Nanobody mutations against the transcriptional regulator MraZ

The starting design was a nanobody that sat on MraZ from the Terrabacteria group mainly through CDR2, with help from CDR1 and CDR3. All structures and binding effects here are model predictions, so experiments might show something different.

Target sequence: MFLGEYQHVLDAKGRLSLPVKYRAEMTGKLVVAKGLGECLYVYSAEEYRAFIRRLMEQDDFDPRFRQVRRFFTSGAIETELDSAGRISLPANLREHAHLEKEVAVIGNGNRIELWDAARWAAYNGETAERIEDVARELAELGIL

Starting nanobody: EVQLVESGGGLVQAGGSLRLSCVASGIDIENSFMAWYRQPPGNERDWVATIFLVYIEYADSVKGRFTVSRDNAKNTLYLQMNSLEPEDTATYYCWDYYGDIWGQGTLVTVSS

Modelled complex:
């Protein structure tokens, strides 16, 4: 379970420290993939297997599921934390998420999200203005 | 150009083992979304196993008996088949999901 929000700095070699609180659940292999909204998703091996399994279970010849699978799998990499608790982000993934220096590291339950810090701040500003309307709609559907 | 070449098929007695190989060119196996399928005589192709990074899944009919793996240095995908049964008789294919490319297949015959 990944919770909270941190701000870390990408080094000149494209490496980013994970918050110490998250490292205990990121032992061994982990996967970095493209995320929706021009961010990156970071999964433990276990969580990535579960995520892909759910995507594969939805495949009943709908080409939209093929496109979504391709989005989340193309460019994804398998990596590990180094001895200093850093992940190495390849250039194509940094370009997708516009990561240059300051990175917002976001806990999102079963995954970590990496956002450009300024883009994350802008996203939160817009979402804060809309969240009450969204919550009302979900409550009317019985989801909240 | 992507090419996939299967090998390692043959005749084996029930209870035996075989290891199939799929040698790839034009793609890197390490980051490829790959699968094994099989086509029993006179039947349609059936899914056997999928491998992509840490994601590995098997059809229920082969779980515990078959293992998919890869050797990135040889750019080769493997299917280790243990405890073979006559119903495992089929032509086995490897498949590249992104390119929708199939190999030519390798025949496995399991005698009772």
């Amino acid at each position: 379970m990944f919770l909270g929000e941190y701000q870390h700095v990408l080094d000149a070699k494209g490496r980013l420290s994970l918050p110490v609180k998250y490292r205990a659940e990121m032992t061994g292999k982990l996967v970095v993939a493209k995320g929706l909204g021009e961010c990156l998703y970071v999964y433990s091996a276990e969580e990535y297997r579960a995520f892909i399994r759910r995507l594969m279970e939805q495949d009943d010849f709908d080409p939209r599921f093929r496109q979504v699978r391709r989005f989340f799998t193309s460019g994804a990499i398998e990596t590990e934390l180094d001895s200093a608790g850093r992940i190495s982000l390849p250039a194509n993934l940094r370009e997708h998420a516009h990561l240059e220096k300051e990175v917002a590291v976001i806990g999102n339950g079963n995954r970590i999200e990496l956002w450009d810090a300024a883009r994350w701040a802008a996203y939160n500003g817009e979402t804060a203005e809309r969240i009450e309307d969204v919550a009302r709609e979900l409550a009317e559907l019985g989801i909240l | 150009e992507v090419q996939l070449v299967e090998s390692g098929g043959g005749l084996v007695q029930a209870g035996g083992s075989l290891r199939l190989s799929c040698v790839a060119s034009g793609i890197d196996i390490e980051n490829s979304f790959m699968a094994w399928y099989r086509q029993p005589p006179g039947n349609e192709r059936d899914w056997v196993a999928t491998i992509f990074l840490v994601y590995i899944e098997y059809a229920d009919s082969v779980k515990g008996r078959f293992t998919v793996s890869r050797d990135n240095a040889k750019n080769t995908l493997y299917l280790q088949m243990n405890s073979l049964e006559p119903e495992d008789t089929a032509t086995y294919y490897c498949w590249d999901y992104y390119g929708d490319i199939w190999g030519q297949g390798t025949l496995v015959t399991v005698s009772s």

Residues are numbered sequentially along each chain, not by an antibody scheme. In CDR2, Phe52, Leu53, Val54 and Tyr55 covered a target surface formed by the helix carrying Tyr48 and Arg49 and the nearby stretch from Thr73 to Glu78. Phe33 in CDR1 lay against target Met56 and Thr73, and Tyr98 in CDR3 reached target Arg70, Thr73 and Ser74. Salt bridges joined binder Glu57 to target Arg53, and the binder's own framework Arg70 to target Glu78. Each design below was made from, and compared with, the parent sequence, meaning the best one at that point.

Design 1. Leu53Glu replaced a CDR2 leucine that rested on target Ala76 and Ile77. The design was predicted to bind more weakly, and no reliable binding pose emerged. A carboxylate is costly to bury against nonpolar side chains, and target Glu78 lay close by, so this spot probably suited a neutral, hydrophobic residue better.

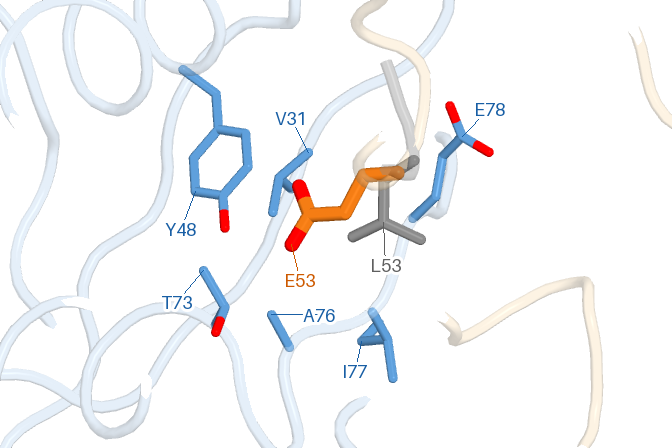
Leu53Glu overlaid on the parent pose near target Ala76, Ile77 and Glu78, with the old side chain gray, the new one orange and target residues blue. Each close-up shows one of several predicted models, with close polar atoms joined by dashes; the text follows the consensus of the predictions, so the two can differ.

Design 2. Phe52His changed the CDR2 ring that lay against target Tyr48 and Thr73. Predicted affinity increased, and this became the parent sequence. Histidine kept that packing and added a hydrogen bond to Tyr48. Nearby, binder Leu53 took over contact with target Val31 from Val54, and binder Tyr98 engaged target Thr73 and Ser74 more fully. The likely advantage was a ring that could still fill the space while offering a polar partner to the tyrosine.

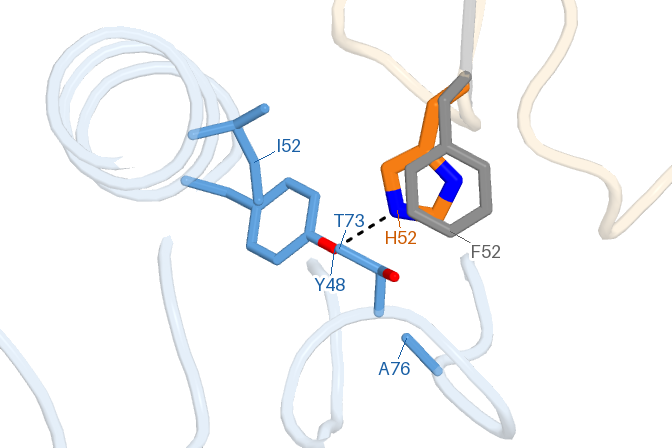
Phe52His beside target Tyr48, Ile52, Thr73 and Ala76.

Design 3. Tyr55Gln removed a CDR2 ring that lay along target Arg49, Ile52 and Arg53. The calculation strongly disfavored it and could not place the nanobody with any certainty. An aromatic face can cover an isoleucine and the long stems of arginines at once, and the thinner, more flexible glutamine presumably could not.

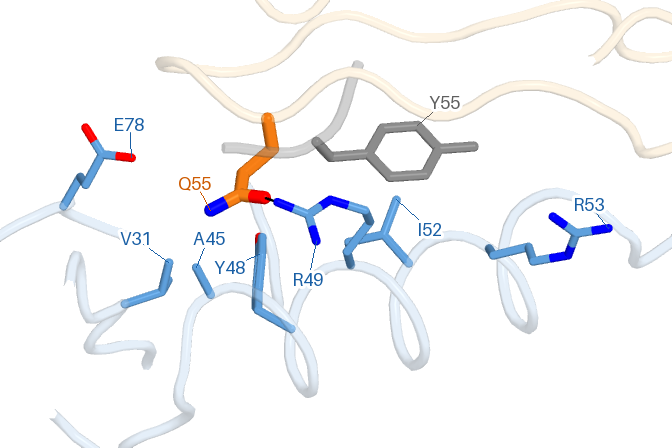
Tyr55Gln with target Tyr48, Arg49, Ile52 and Arg53.

Design 4. Leu53Arg, Tyr97Asn and Asp100Glu were made together. Leu53 was nestled among target Val31, Tyr48, Ala76, Ile77 and Glu78. In CDR3, Tyr97 only grazed target Arg66, Arg69 and Arg70, and Asp100 had no lasting contact. The design came out far behind in the prediction, without a dependable pose. A charge in the largely nonpolar site of Leu53 was a plausible cause, as in design 1, but the CDR3 mutations could have contributed.

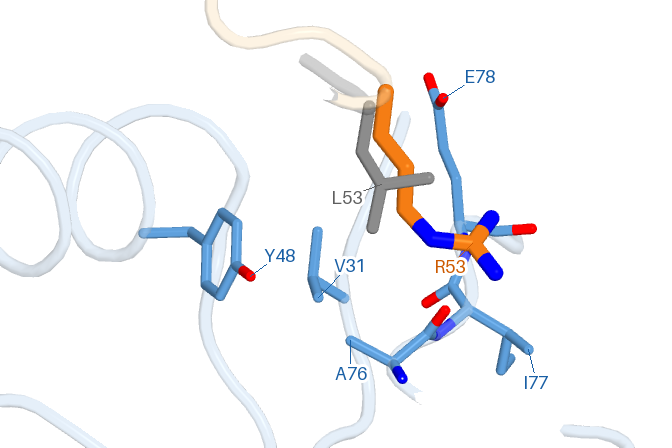
Leu53Arg overlaid on the parent pose among target Val31, Tyr48, Ala76, Ile77 and Glu78.

Design 5. Ile29Val altered a CDR1 residue that stayed clear of the target, while Tyr98His altered one that touched and hydrogen-bonded to target Arg70, Thr73 and Ser74. The pair was predicted to improve binding, and both were carried forward. His98 kept a hydrogen bond to Thr73 and lay against Thr73 and Ser74, binder Tyr97 settled onto target Arg70, and Val29 remained out of contact. A compact polar ring may have suited these small hydroxyl-bearing residues. However, His98 made fewer hydrogen bonds than the tyrosine, and neither mutation was tested alone, so the source of the gain was uncertain.

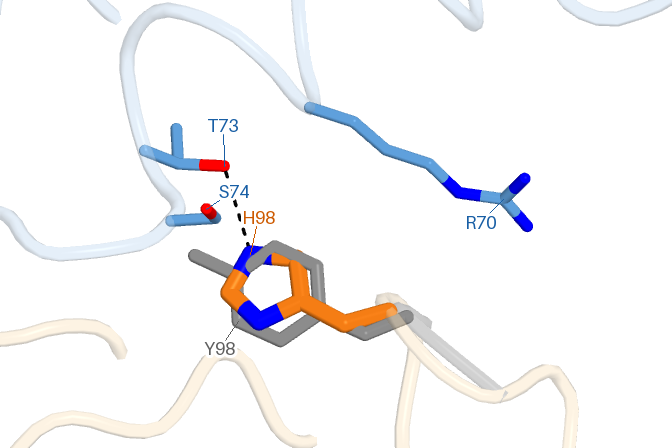
Tyr98His beside target Arg70, Thr73 and Ser74.

Design 6. Val54His and Tyr55Phe changed adjacent CDR2 residues. Val54 had touched target Lys29, Ala45, Tyr48, Arg49 and Glu78, with a backbone hydrogen bond to Arg49, while Tyr55 covered target Arg49, Ile52 and Arg53. Predicted affinity decreased sharply, and the nanobody shifted. His54 held only Glu78, now with a hydrogen bond, and Phe55 moved into much of the space the valine had occupied. Binder His52 and Leu53 lost their packing on target Tyr48, while binder Tyr37 met target Met56 and Asp60. Histidine may have been too large for the valine's site, though the loss of the tyrosine hydroxyl could also have mattered.

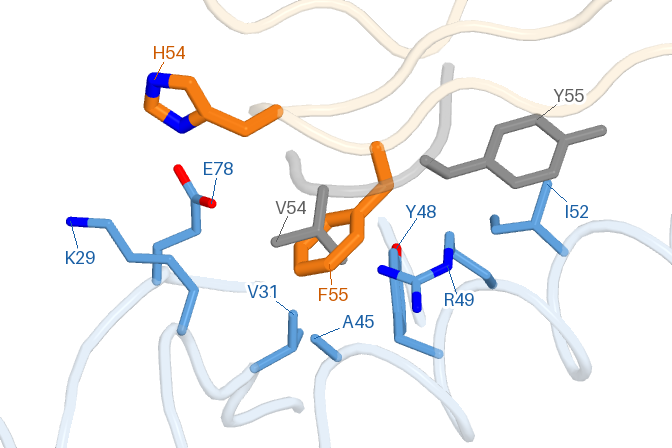
Val54His and Tyr55Phe with target Val31, Ala45, Tyr48, Arg49 and Glu78.

Design 7. Ile56Glu put a charge at a CDR2 position that had no stable contact with the target. Predicted affinity was essentially unchanged, and the parent sequence stayed. The glutamate found no partner either, which suggested that even in this loop a side chain could vary if it lay outside the interface.

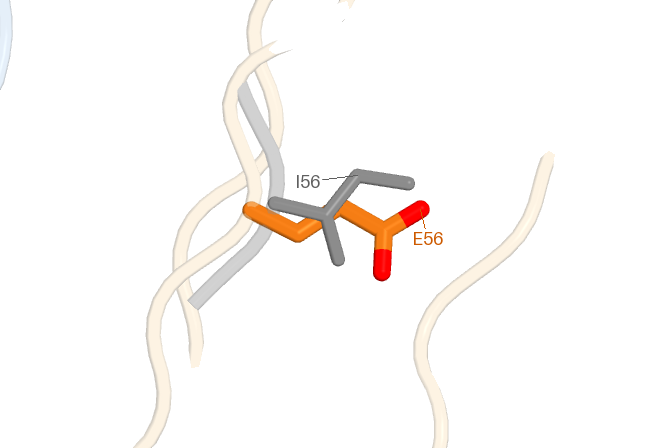
Ile56Glu, with no target residue close enough to be drawn.

Design 8. Ser32Ala removed a hydroxyl from a CDR1 residue that did not engage the target. The design came out about level in the prediction and was not kept. Ala32 also stayed out of contact, and although binder Tyr55 lost its packing on target Arg49, this had no evident cost.

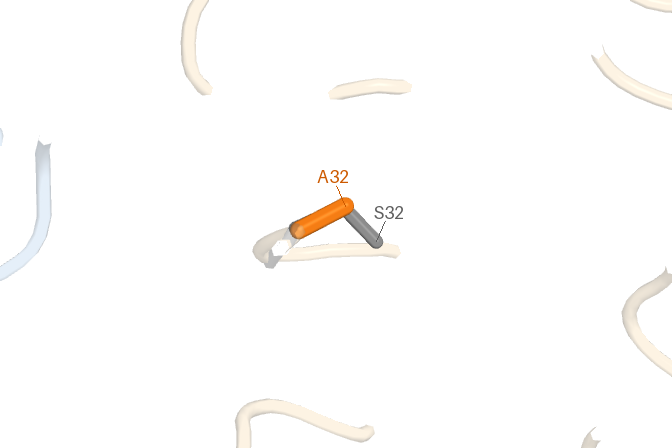
Ser32Ala, with no target residue within drawing range.

Design 9. Asn31Tyr enlarged a CDR1 residue that just brushed target Ala76 and Ile77, and Tyr55Asp replaced the ring over target Arg49, Ile52 and Arg53. The design was predicted to bind much more weakly and had no well-defined pose. Aspartate might seem a natural partner for the arginines, but it offers little surface for packing. Losing the ring was the likely problem, in line with design 3, although the effect of Tyr31 could not be separated.

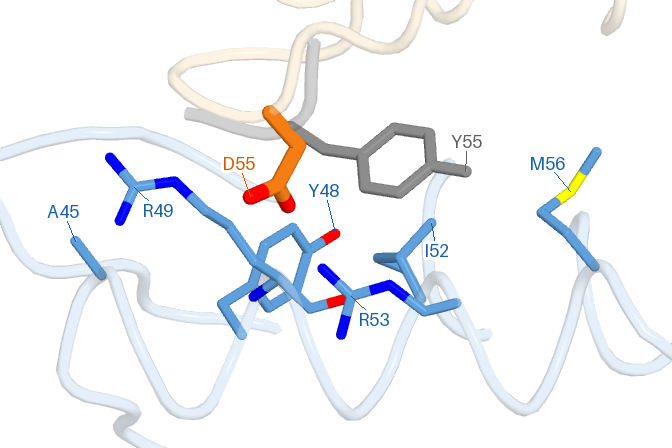
Tyr55Asp overlaid on the parent pose near target Arg49, Ile52, Arg53 and Met56.

Design 10. Leu53Tyr put a ring where leucine sat among target Val31, Tyr48, Ala76, Ile77 and Glu78, and Asp100Asn neutralized a CDR3 residue with no regular partner. The combination was predicted to impair binding severely, and the model settled on no clear arrangement. Tyrosine may have been too bulky for the leucine's site, though removing a negative charge near the target's arginines might also have hurt.

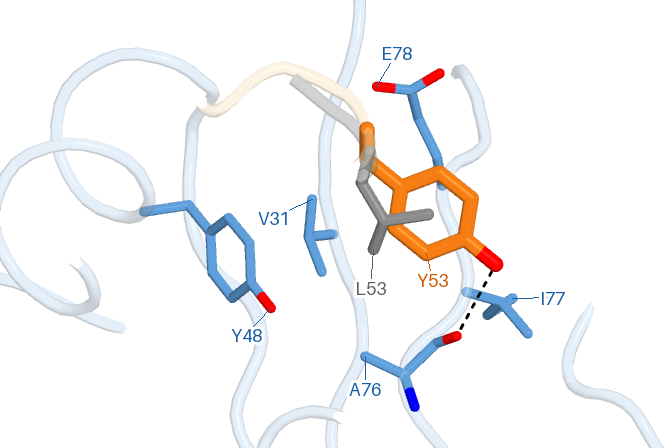
Leu53Tyr among target Val31, Tyr48, Ala76, Ile77 and Glu78.

Design 11. His52Phe and His98Phe exchanged both interface histidines for nonpolar rings. His52 had hydrogen-bonded to target Tyr48 and touched Ile52 and Thr73, and His98 had hydrogen-bonded to target Thr73 beside Ser74. This design fell far behind in the prediction and yielded no trustworthy pose. Phenylalanine can make neither side-chain bond, which probably mattered. Phe52 had been tolerated in the starting design alongside Tyr98, so the loss may have reflected position 98 or the two mutations together.

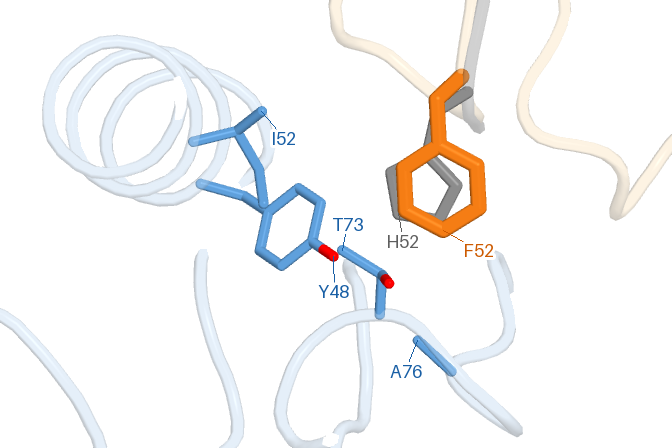
His52Phe beside target Tyr48, Ile52, Thr73 and Ala76.

Design 12. Val54Ala trimmed the residue lodged among target Lys29, Ala45, Tyr48, Arg49 and Glu78, and Tyr97Ile replaced a ring lying on target Arg69 and Arg70. The calculation heavily disfavored the pair, leaving the binding mode unresolved. Alanine probably underfilled the valine's site, and isoleucine lacks a flat face to lay against arginine. Either could have accounted for the result.

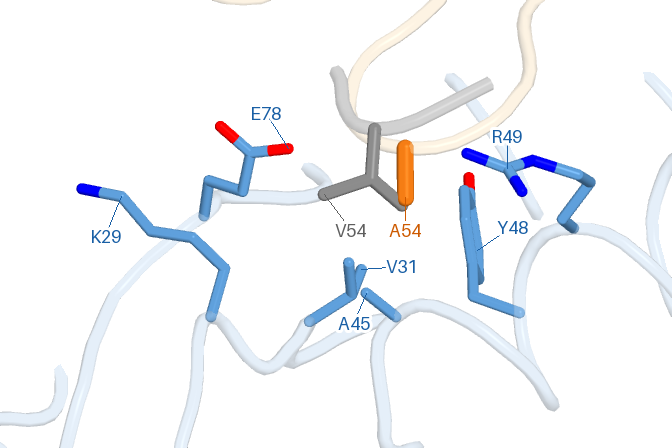
Val54Ala with target Lys29, Ala45, Tyr48, Arg49 and Glu78.

Design 13. Ser32Ala and Met34Leu in CDR1 were combined with Gly99Asn in CDR3, all at positions without sustained target contact. The design was predicted to bind more tightly and became the parent sequence with all three mutations. The new residues did not engage the target either, but their neighbors adjusted. Binder Phe33 gained target Ile52 and Arg69, and binder Tyr97 moved its packing from target Arg70 to Met56. The salt bridge from binder Arg70 to target Glu78 disappeared. The benefit was probably indirect, through loop shape. Ser32Ala had been neutral alone, which pointed to the other mutations or to the combination.

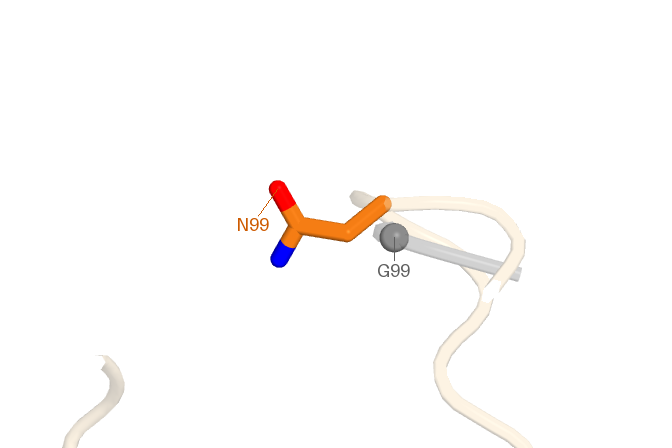
Gly99Asn, with no target residue near enough to be shown.

Design 14. Asn31Ser shortened a residue in glancing contact with target Ala76 and Ile77. Tyr97Asp replaced a ring that rested on target Met56, at a position whose backbone hydrogen-bonded to target Arg70. Predicted affinity decreased. Ser31 only skimmed target Thr73 and Ala76, while Asp97 formed salt bridges with target Arg66 and Arg69, and binder Asp100 also paired with Arg66. Packing was lost between position 97 and Met56, and between binder Phe33 and target Ile52. Salt bridges must compete with water, and these may not have repaid the lost packing, although Ser31 could have played a part.

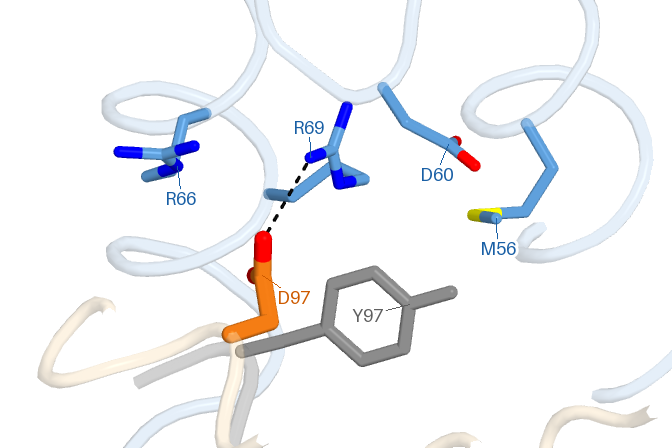
Tyr97Asp with target Met56, Asp60, Arg66 and Arg69.

Design 15. Asn31Asp, Phe33Tyr and Leu53Ile were each chemically conservative. Asn31 lightly touched target Ala76 and Ile77, Phe33 lay against target Ile52, Met56, Arg69 and Thr73, and Leu53 filled its site between target Val31, Tyr48 and Ile77. Together they were predicted to weaken binding greatly, and no credible pose remained. The new charge, the added hydroxyl or the altered branching could each have disturbed a close fit, and the design did not show which.

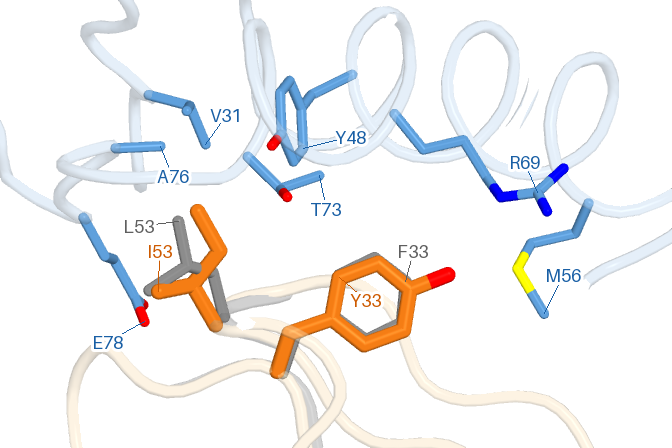
Leu53Ile and Phe33Tyr with target Val31, Tyr48, Met56, Arg69, Thr73 and Ala76.

Design 16. Val54Lys replaced the valine that touched target Ala45, Tyr48, Arg49 and Glu78 and made backbone hydrogen bonds to the last two. The design was strongly disfavored by the calculation, and the pose moved. Lys54 formed a salt bridge with Glu78 but gave up the other contacts. Binder His52 left target Ile52, Leu53 left target Tyr48 and Phe33 left target Arg69, while binder Tyr37 and Trp47 came against target Met56. As with histidine in design 6, a larger polar side chain apparently reached Glu78 at the price of unseating the loop.

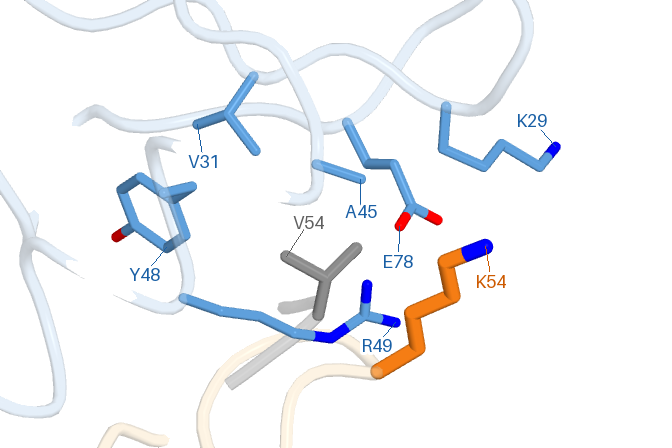
Val54Lys with target Ala45, Tyr48, Arg49 and Glu78.

Design 17. Tyr55Arg changed the ring spanning target Arg49, Ile52, Arg53 and Met56, and Tyr97Trp enlarged the CDR3 residue that met target Met56 and Arg70. The prediction put this design far behind, with no convincing placement on the target. Arg55 would have brought a positive charge between target arginines while removing the ring, and tryptophan may have crowded its site. Their separate effects were unknown.

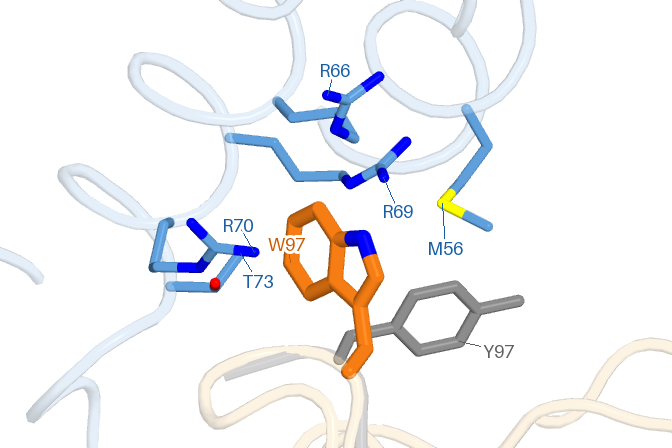
Tyr97Trp overlaid on the parent pose near target Met56, Arg66, Arg69, Arg70 and Thr73.

The best sequence overall was design 13, which carried Ile29Val, Ser32Ala, Met34Leu, Phe52His, Tyr98His and Gly99Asn. It was predicted to bind much more tightly than the starting design, with a well-defined modelled interface.

Final nanobody: EVQLVESGGGLVQAGGSLRLSCVASGIDVENAFLAWYRQPPGNERDWVATIHLVYIEYADSVKGRFTVSRDNAKNTLYLQMNSLEPEDTATYYCWDYHNDIWGQGTLVTVSS

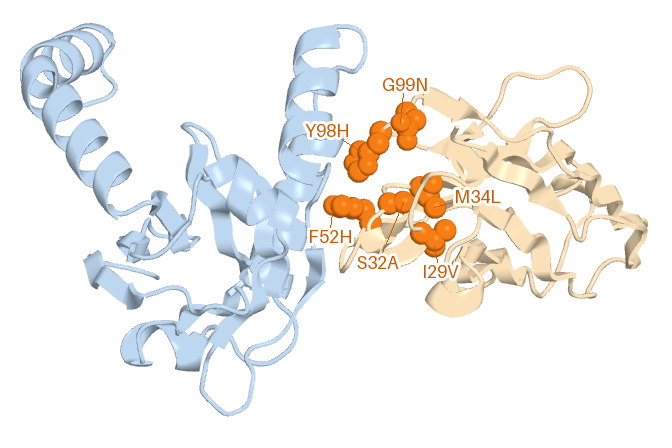
The whole final complex, with the target pale blue, the binder pale orange and side chains that differ from the start as orange spheres.

Against this target, the predictions favored a closely fitted CDR2. Position 52 did best as histidine, hydrogen-bonded to target Tyr48. Position 53 favored leucine against target Val31, Ala76 and Ile77. Position 54 favored a compact valine beside target Ala45 and Tyr48, with its backbone bonded to target Arg49 and Glu78. Position 55 favored tyrosine across target Arg49, Ile52, Arg53 and Met56. Around this core, the best design placed Phe33 and Tyr97 on target Met56 and a polar ring, His98, at target Thr73 and Ser74. Binder Glu57 and Asp100 paired with target Arg53 and Arg70, respectively.

The predictions disfavored charged side chains at binder positions 53 to 55, designs that resized residue 53 or 54, and designs that removed the ring at 55 or 97, even where new salt bridges formed. Many of those mutations came in combinations, so the firmest warnings were against Leu53Glu, Val54Lys and Tyr55Gln. Further variation looked most promising in loop residues just outside the interface, with the packed core left intact.